# Substitutions in a minibinder against methylglyoxal synthase

The target was methylglyoxal synthase from an unclassified Streptomyces.

Target sequence: MIALVAHDQRKKDLLNWVRRNHRAVTRHGLVGTSSTARLLRSELGLRIRSVESGPHGGDQQIGSMVISGDVTSLVFFWDPLWAAPHVHDVLALVRIAVLRNIPVALNPASAEAMSEDGFSFEGRSVRPLAAGARSR

Starting binder sequence: SLKEVLKELSPYEFEFVIKGLILLAEQAGVDMKELEKKAKKAVKLHAKYKKAKDKGKDKKAEKIIKKVAKLVEEMMEMIPEGRAALAAQ

Predicted structure:
């Protein structure tokens, strides 16, 4: 599945990107945090699985799905201007995704690059970073 | 591998993942008593793993993280999403 997450100030950017890339995105199973999934469902009629909202453990649910391998791509438009107290969960989720070496887009430019090939990165995976990094 | 990724998680990140598994299980309507028992044990063992690693006790640390990985896999198998993902690997 592709995980779709956006902080409130980035939800319009995510919606616009999904609208432009609708065919590429909808070829995959989709999961989002509660408010993000509701927005995408109401505006675009997307079939998207909803987990909890970010403040109620949605980011933790996405992180667990990355660890298990159920989420294979992460699109997370986080707001860097939002107060620092929320950054720990963003960093945890991003670091988990890096350790699993899955495609990650944190802004529209990166997301656009990922969608140009229809999320066809499945055959181009590199080795998980954790497997190489542990020898130190 | 799952074990190798779990080795690299901080205590905060491991609890982040465990909380995520608990919430997925609640959403799926799974028996929470057994799952939460495994979750508590996994958190305690991962903390012991980190202490053993910090002290350079590599053999002890390896035994502990194997138990942690087994508990996490068992929790994932209780949840439809985790079971499907493990089967696809």
């Amino acid at each position: 599945m592709i995980a779709l997450v956006a902080h409130d100030q980035r939800k319009k950017d995510l919606l616009n990107w999904v609208r432009r890339n609708h065919r590429a995105v909808t070829r995959h199973g989709l999961v989002g945090t509660s408010s993000t999934a509701r927005l995408l469902r109401s505006e675009l009629g997307l079939r998207i699985r909803s987990v909890e909202s970010g403040p109620h453990g949605g980011d933790q649910q996405i992180g667990s799905m990355v660890i298990s391998g159920d989420v294979t791509s992460l699109v997370f438009f986080w707001d860097p201007l939002w107060a620092a107290p929320h950054v720990h969960d963003v960093l945890a989720l991003v670091r988990i995704a890096v350790l699993r070496n899955i495609p990650v887009a944190l802004n529209p430019a990166s997301a656009e690059a990922m969608s140009e090939d229809g999320f066809s990165f499945e055959g181009r995976s590199v080795r998980p970073l954790a497997a190489g990094a542990r020898s130190r | 591998s799952l074990k190798e990724v779990l080795k690299e998680l901080s205590p905060y990140e491991f609890e982040f993942v465990i909380k995520g598994l608990i919430l997925l299980a609640e959403q799926a309507g799974v028996d929470m008593k057994e799952l939460e028992k495994k979750a508590k044990k996994a958190v305690k063992l991962h903390a012991k793993y980190k202490k053993a690693k910090d002290k350079g006790k590599d053999k002890k640390a390896e035994k502990i993280i194997k138990k942690v990985a087994k508990l996490v896999e068992e929790m994932m198998e209780m949840i439809p999403e985790g079971r499907a993902a493990l089967a696809a690997q």

All structures were generated by modelling and all effects on binding were predicted from them; neither was measured.

## Design 1: Q27E

The substitution Q27E left the predicted hold on the target neither tighter nor looser. In the binder's second helix, Gln27 had hydrogen-bonded to the backbone of target Ser50, whereas Glu27 formed a salt bridge with target Arg49. Backbone hydrogen bonds from binder Val17 and Leu21 to target Ser64 also disappeared, so gains and losses may have cancelled. The starting sequence remained the reference, the best design so far and the basis for the next.

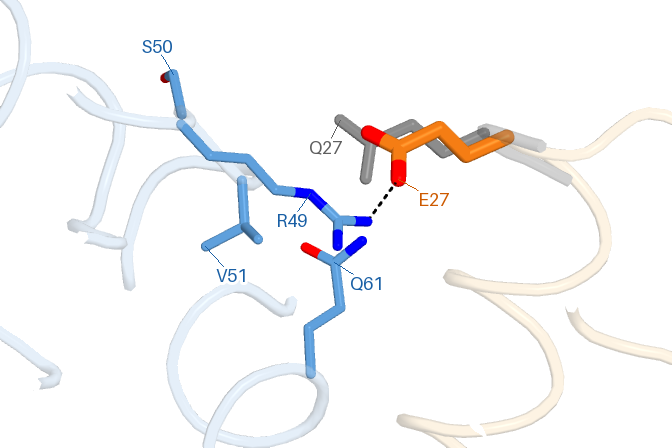
Q27E is shown with the old side chain in gray, the new one in orange, and target Arg49, Ser50, Val51 and Gln61 in blue. Here and below, any dashes link polar atoms that lie close in one sampled model; the discussion ignores those that don't recur across predictions.

## Design 2: E4W, L21G and G82K

Against the target, E4W, L21G and G82K made for an essentially unchanged binder in the prediction. Binder Glu4 had only grazed target Ala130, while Trp4 lay against Pro128, Ala130 and Ala131. Binder Lys82 added hydrogen bonds to target Ser64 and Ser68, and Gly21 kept a backbone hydrogen bond to Ser64 but lost the leucine's packing. The new contacts brought no net gain, and the substitutions were dropped.

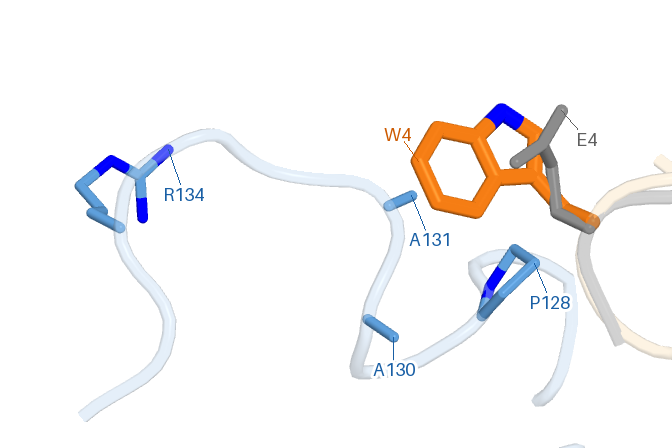
E4W is shown beside target Pro128, Ala130, Ala131 and Arg134.

## Design 3: E15K

Taken on its own, E15K appeared binding-neutral in the model and was not retained. Although binder position 15 lay in the second helix, neither glutamate nor lysine made steady contact with the target, which probably explained the tolerance of a reversed charge.

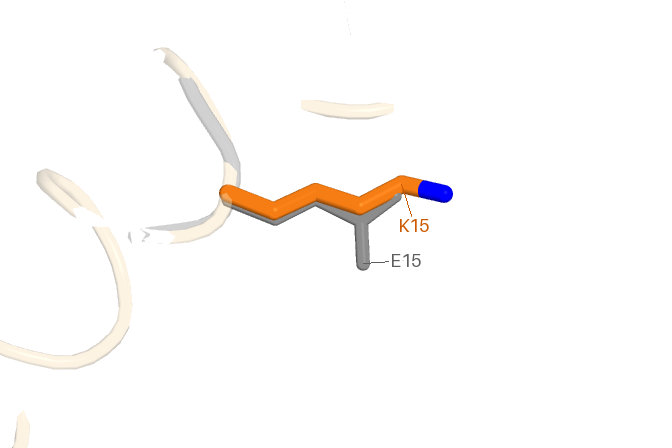
E15K is shown with no target residue near enough to draw.

## Design 4: E36N

After E36N, the predicted affinity was about the same, and the reference stood. The substitution removed a negative charge from the binder's third helix, at a site where neither side chain engaged the target.

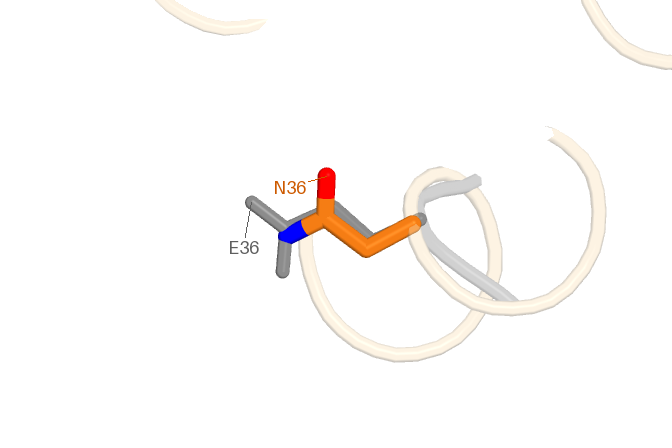
E36N is shown without target residues, none being within range.

## Design 5: L24N

The L24N variant was evaluated, and the computed verdict was beneficial. Leu24, in the binder's second helix, had rested against target Gln61 and Met65. Asn24 gave up the methionine contact but still packed against Gln61, and it hydrogen-bonded to both Gln61 and Ser64 of the target.

A small amide can both donate and accept hydrogen bonds, and it plausibly suited these polar neighbors better than a hydrocarbon did. The gain came even though binder Val17 and Leu21 lost their backbone hydrogen bonds to target Ser64. This design became the reference.

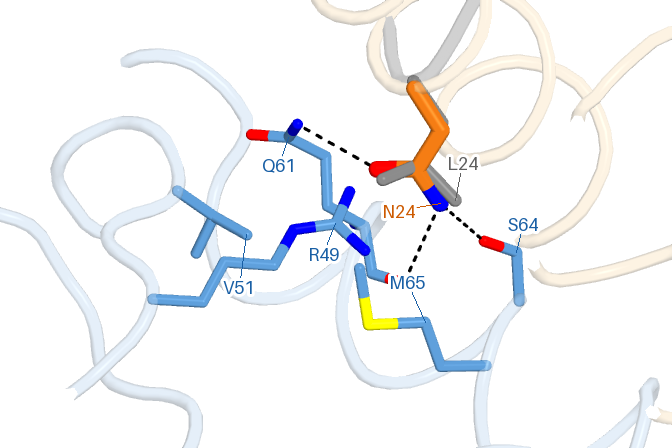
L24N is shown among target Arg49, Val51, Gln61, Ser64 and Met65.

## Design 6: L35F

With L35F, the modelled hold on the target was neither tighter nor looser than that of the new reference. Binder position 35, in the third helix, had no lasting target contact with either leucine or the larger aromatic ring. Leucine was kept.

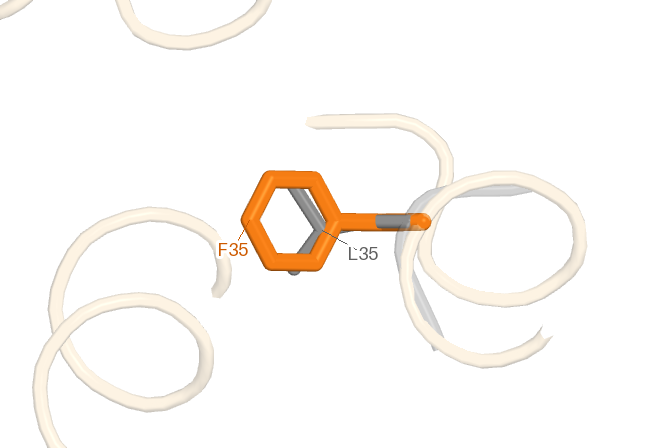
L35F is shown with no target residue close enough to appear.

## Design 7: Y12W, E13Q and G20A

Together, Y12W, E13Q and G20A made for a far worse predicted binder. In the reference, binder Tyr12 packed against target His88 and Ala92 and hydrogen-bonded to Asp89, while binder Glu13 formed a salt bridge with target Arg95. Binder Gly20 lightly touched target Gln60, Gln61 and Ser64.

The variant could not be placed reliably on the target, so its contacts were unknown. Removing the tyrosine hydroxyl, neutralizing the glutamate or adding a methyl group where the second helix approached the target could each have contributed. All three were discarded.

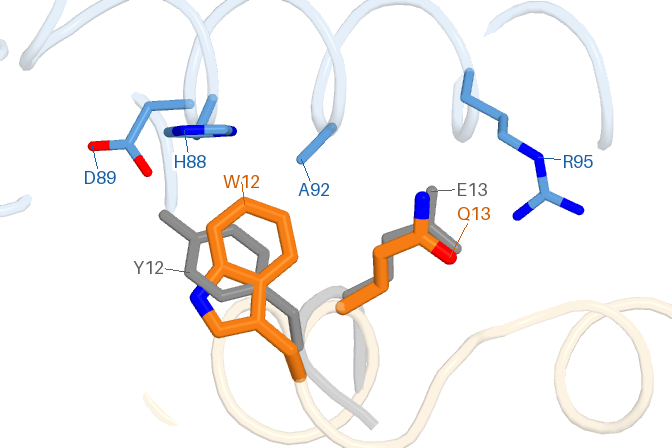
E13Q and Y12W are shown near target His88, Asp89, Ala92 and Arg95, with the variant laid onto the reference pose.

## Design 8: Q27E with Asn24 present

Taken alone in the Asn24 background, Q27E again appeared neutral for predicted binding. Binder Gln27 now only brushed target Arg49, Ser50, Val51 and Gln61, and Glu27 once more paired with Arg49. The salt bridge may have repaid little more than the cost of drawing two charges out of water. The reference was unchanged.

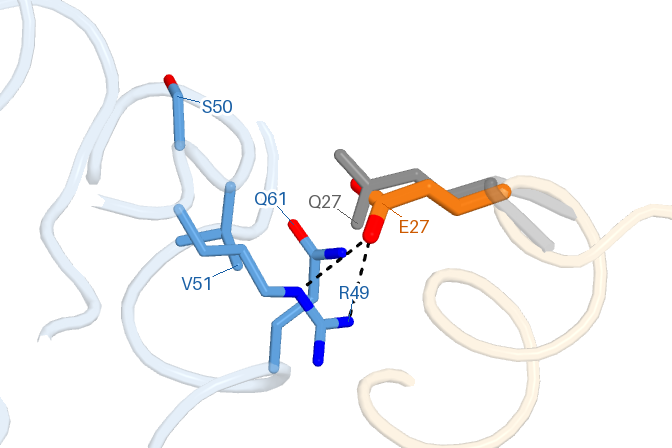
Q27E is shown next to target Arg49, Ser50, Val51 and Gln61.

## Design 9: L21A

After L21A, the computed affinity was much the same, and the substitution was set aside. Binder Leu21 had packed against target Ser64, whereas Ala21 reached it through a backbone hydrogen bond, and binder Asn24 lost its own bond to that serine. The serine seemed able to exchange partners at little cost.

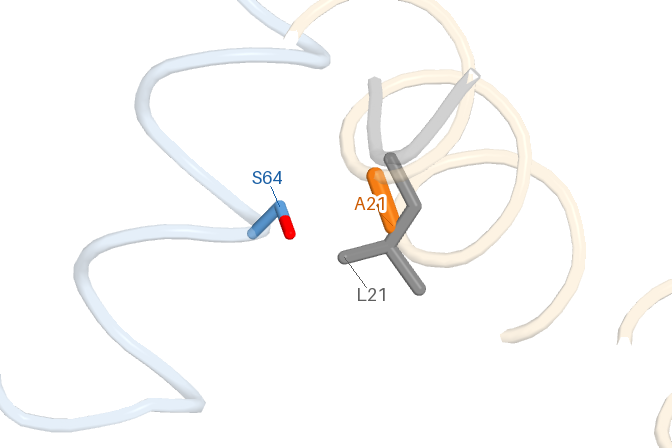
L21A is shown with target Ser64.

## Design 10: F16N, G20S and L23Q

For the variant carrying F16N, G20S and L23Q, the predicted verdict was strongly detrimental. Binder Phe16 had nestled among target Asp59, Gln60, Asp89, Ala92, Leu93 and Ile96, and binder Leu23 had covered target Gly57 and Gln61.

Modelling gave no dependable arrangement for the new complex. Asparagine would be a poor replacement for a ring in a partly hydrophobic site, but its effect could not be separated from enlarging binder Gly20 or making position 23 polar. None was carried forward.

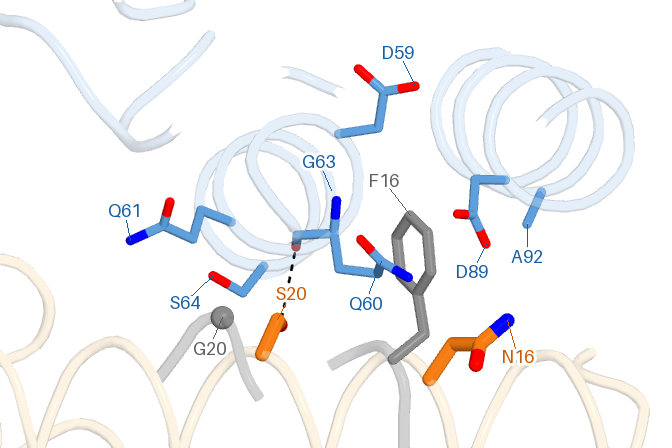
F16N and G20S are shown with target Asp59, Gln60, Gln61, Gly63, Ser64, Asp89 and Ala92.

## Design 11: L21N, N24Y and Q89M

The combination of L21N, N24Y and Q89M made the predicted hold far looser and was rejected. Binder Tyr24 hydrogen-bonded to target Arg49, in place of the bonds that Asn24 had made to Gln61 and Ser64. Binder Asn21 scarcely reached target Ser64, and the terminal Met89 only skimmed target Ser68 and Arg100. Since binder position 21 had tolerated alanine, the bulky tyrosine was a reasonable suspect, although it was not tested alone.

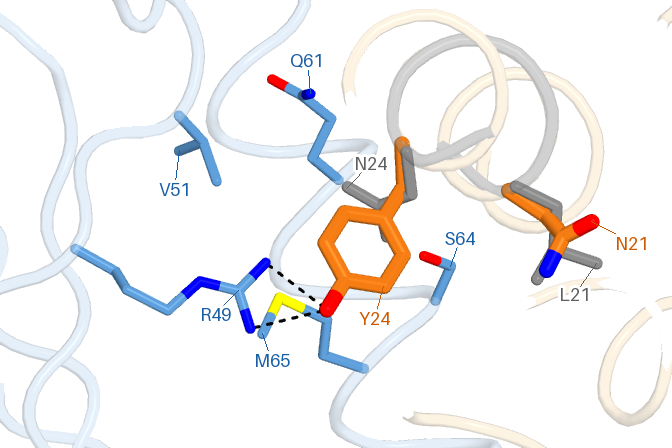
N24Y and L21N are shown among target Arg49, Val51, Gln61, Ser64 and Met65.

## Design 12: S1E, V5D and K19N

Against the target, S1E, V5D and K19N yielded a binder predicted to be about as good as the reference, which stayed in place. In the binder's first helix, Asp5 replaced the valine's packing against target Arg100 with a salt bridge. Binder Asn19 lost most of the lysine's contact with target Gln60, and Glu1 found no steady partner. These effects were presumably small or offsetting.

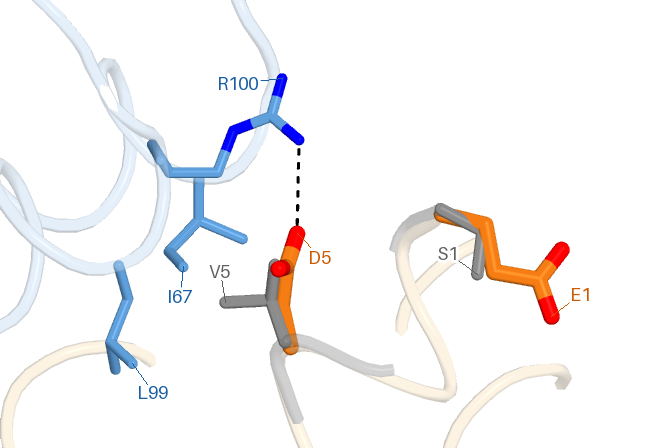
V5D and S1E are shown near target Ile67, Leu99 and Arg100.

## Design 13: S1A, F16E and L21I

Taken together, S1A, F16E and L21I appeared to disfavor binding strongly in the model, and they were not kept. Binder Glu16 packed against and hydrogen-bonded to target Gln60, but it lost the ring's other contacts and brought a negative charge close to target Asp89. Binder Ala1, like the serine before it, hardly met target Arg100, and Ile21 had only marginal contact with target Ser64.

Lost hydrophobic packing and charge repulsion at position 16 offered the likeliest explanation. Both designs with a polar residue there had fared badly, though each included other substitutions.

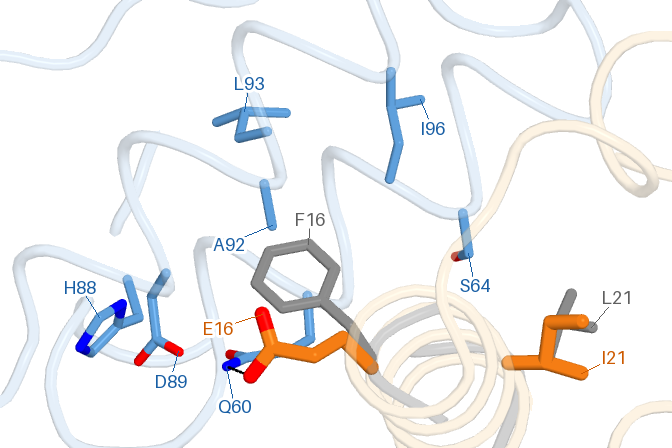
F16E and L21I are shown with target Gln60, Ser64, His88, Asp89, Ala92, Leu93 and Ile96.

## Design 14: Q27E, K55G and M76I

After Q27E, K55G and M76I, the predicted affinity was higher, and all three entered the reference. Binder Glu27 formed a salt bridge with target Arg49 and a hydrogen bond to Gln61, despite lying near the like charge of target Glu52. In the binder's fourth helix, Ile76 packed against target Ser68 as methionine had, while position 55 in the third helix stayed out of contact. Binder Ala85 gained packing against target Asp70.

Q27E alone had been neutral in the same background, so the gain seemed to require at least one of its companions. The contacts did not reveal which.

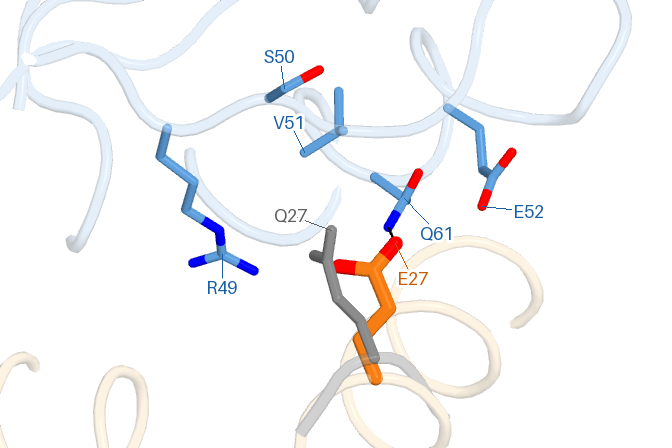
Q27E is shown beside target Arg49, Ser50, Val51, Glu52 and Gln61.

## Design 15: E36N, D54K and I79T

The variant with E36N, D54K and I79T was judged inconsequential for predicted binding and was not adopted. Binder positions 36 and 54 lay in the third helix and position 79 in a loop. None engaged the target consistently before or after substitution.

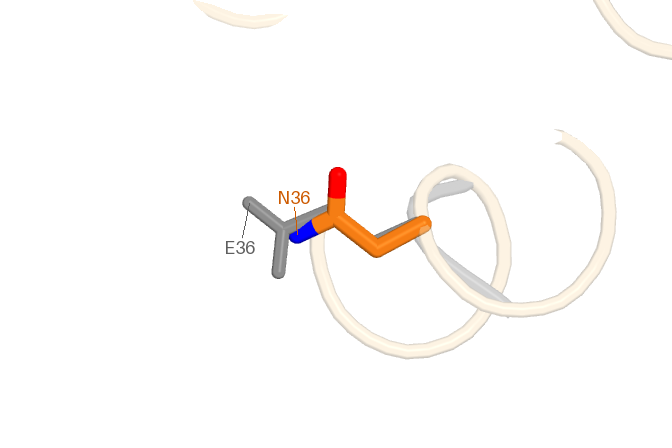
E36N is shown alone, with the target too distant to draw.

## Design 16: S10T, E34D and K53D

Introducing S10T, E34D and K53D left the computed hold about as tight as before, so the reference stood. Binder loop residue 10 only grazed target Arg95 as either serine or threonine, and the two third-helix sites made no steady contact. Elsewhere, binder Glu81 gained a salt bridge with target Arg49 but also approached target Asp70, an attraction and a repulsion that may have balanced.

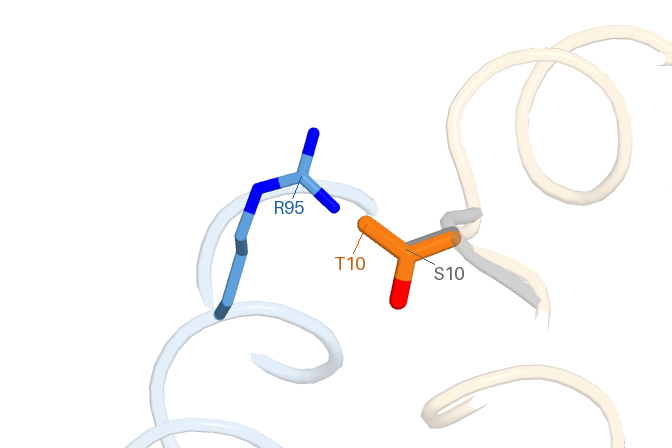
S10T is shown near target Arg95.

## Design 17: D54K

Against the target, D54K made for an unchanged binder by prediction and was left out. Neither aspartate nor lysine at binder position 54 found a target partner, in keeping with the neutral result when this reversal accompanied E36N and I79T.

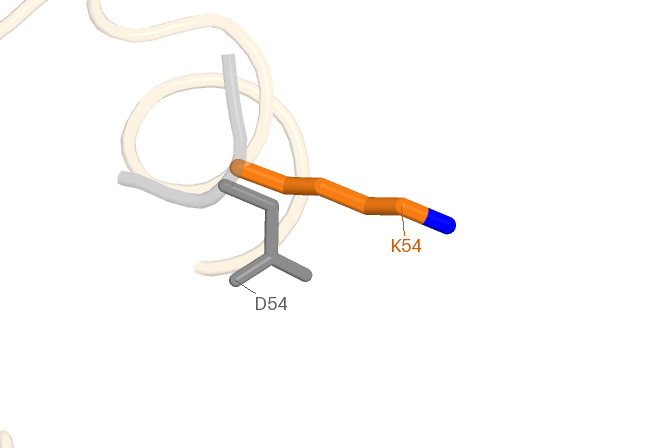
D54K is shown with no target residue in drawing range.

## Design 18: V5E, E13D and L23Q

As a group, V5E, E13D and L23Q were predicted to disfavor binding greatly, and they were discarded. Binder Glu5 gained a salt bridge with target Arg100 but lost the valine's contact with Leu99. The shorter binder Asp13 kept the bridge to target Arg95 without packing against it or Ala92. Binder Gln23 exchanged contact with target Gly57 for a hydrogen bond to the backbone of His56.

The binder also shifted on the target, and its Glu8 and Glu27 lost their bonds to target Arg95 and Arg49, respectively. New polar contacts apparently failed to compensate for lost packing, although no single substitution could be blamed.

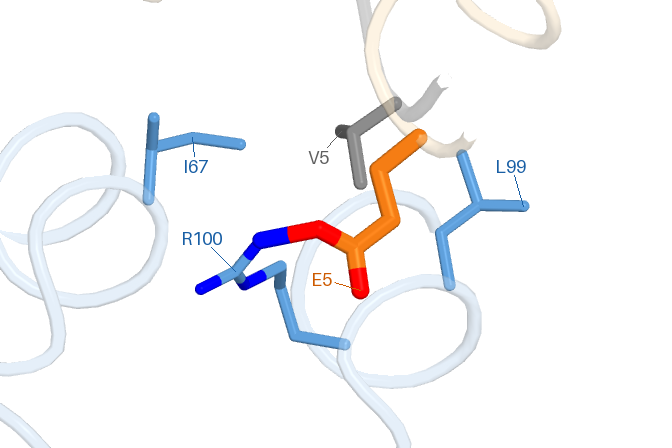
V5E is shown with target Ile67, Leu99 and Arg100.

## The design carrying L24N, Q27E, K55G and M76I

Design 14 was the best overall. Its interface was modelled with confidence, and it was predicted to bind far better than the starting design.

Final binder sequence: SLKEVLKELSPYEFEFVIKGLILNAEEAGVDMKELEKKAKKAVKLHAKYKKAKDGGKDKKAEKIIKKVAKLVEEMIEMIPEGRAALAAQ

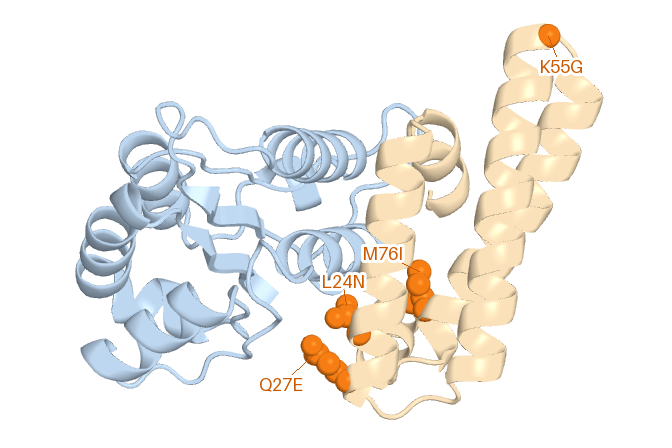
The whole final complex is shown with the target in pale blue, the binder in pale orange and the side chains that differ from the start as orange spheres.

## What the predictions favored

The binder's second helix carried most of the interface. The predictions favored a large hydrophobic side chain at Phe16, against target Ala92, Leu93 and Ile96. Beside it, they favored an aromatic hydrogen-bond donor at Tyr12 for target Asp89, and an acid at Glu13 long enough to pack against target Arg95 as well as pair with it. Keeping binder Gly20 small and Leu23 nonpolar also appeared prudent. All these preferences were inferred from designs with several substitutions.

The clearest single preference was for a small amide at binder position 24, facing target Gln61 and Ser64. Binder Glu27, opposite target Arg49, was favored only in company with Gly55 and Ile76. Binder position 21 accepted small residues, and single substitutions away from the target made little difference.

The predictions argued against combinations that put polar or acidic residues at binder position 16, bulk at positions 20 or 24, or glutamine at position 23, or that disturbed Tyr12 and Glu13. An added salt bridge was not enough by itself: the favored binder preserved close packing along its second helix and met the target's polar patch with hydrogen bonds.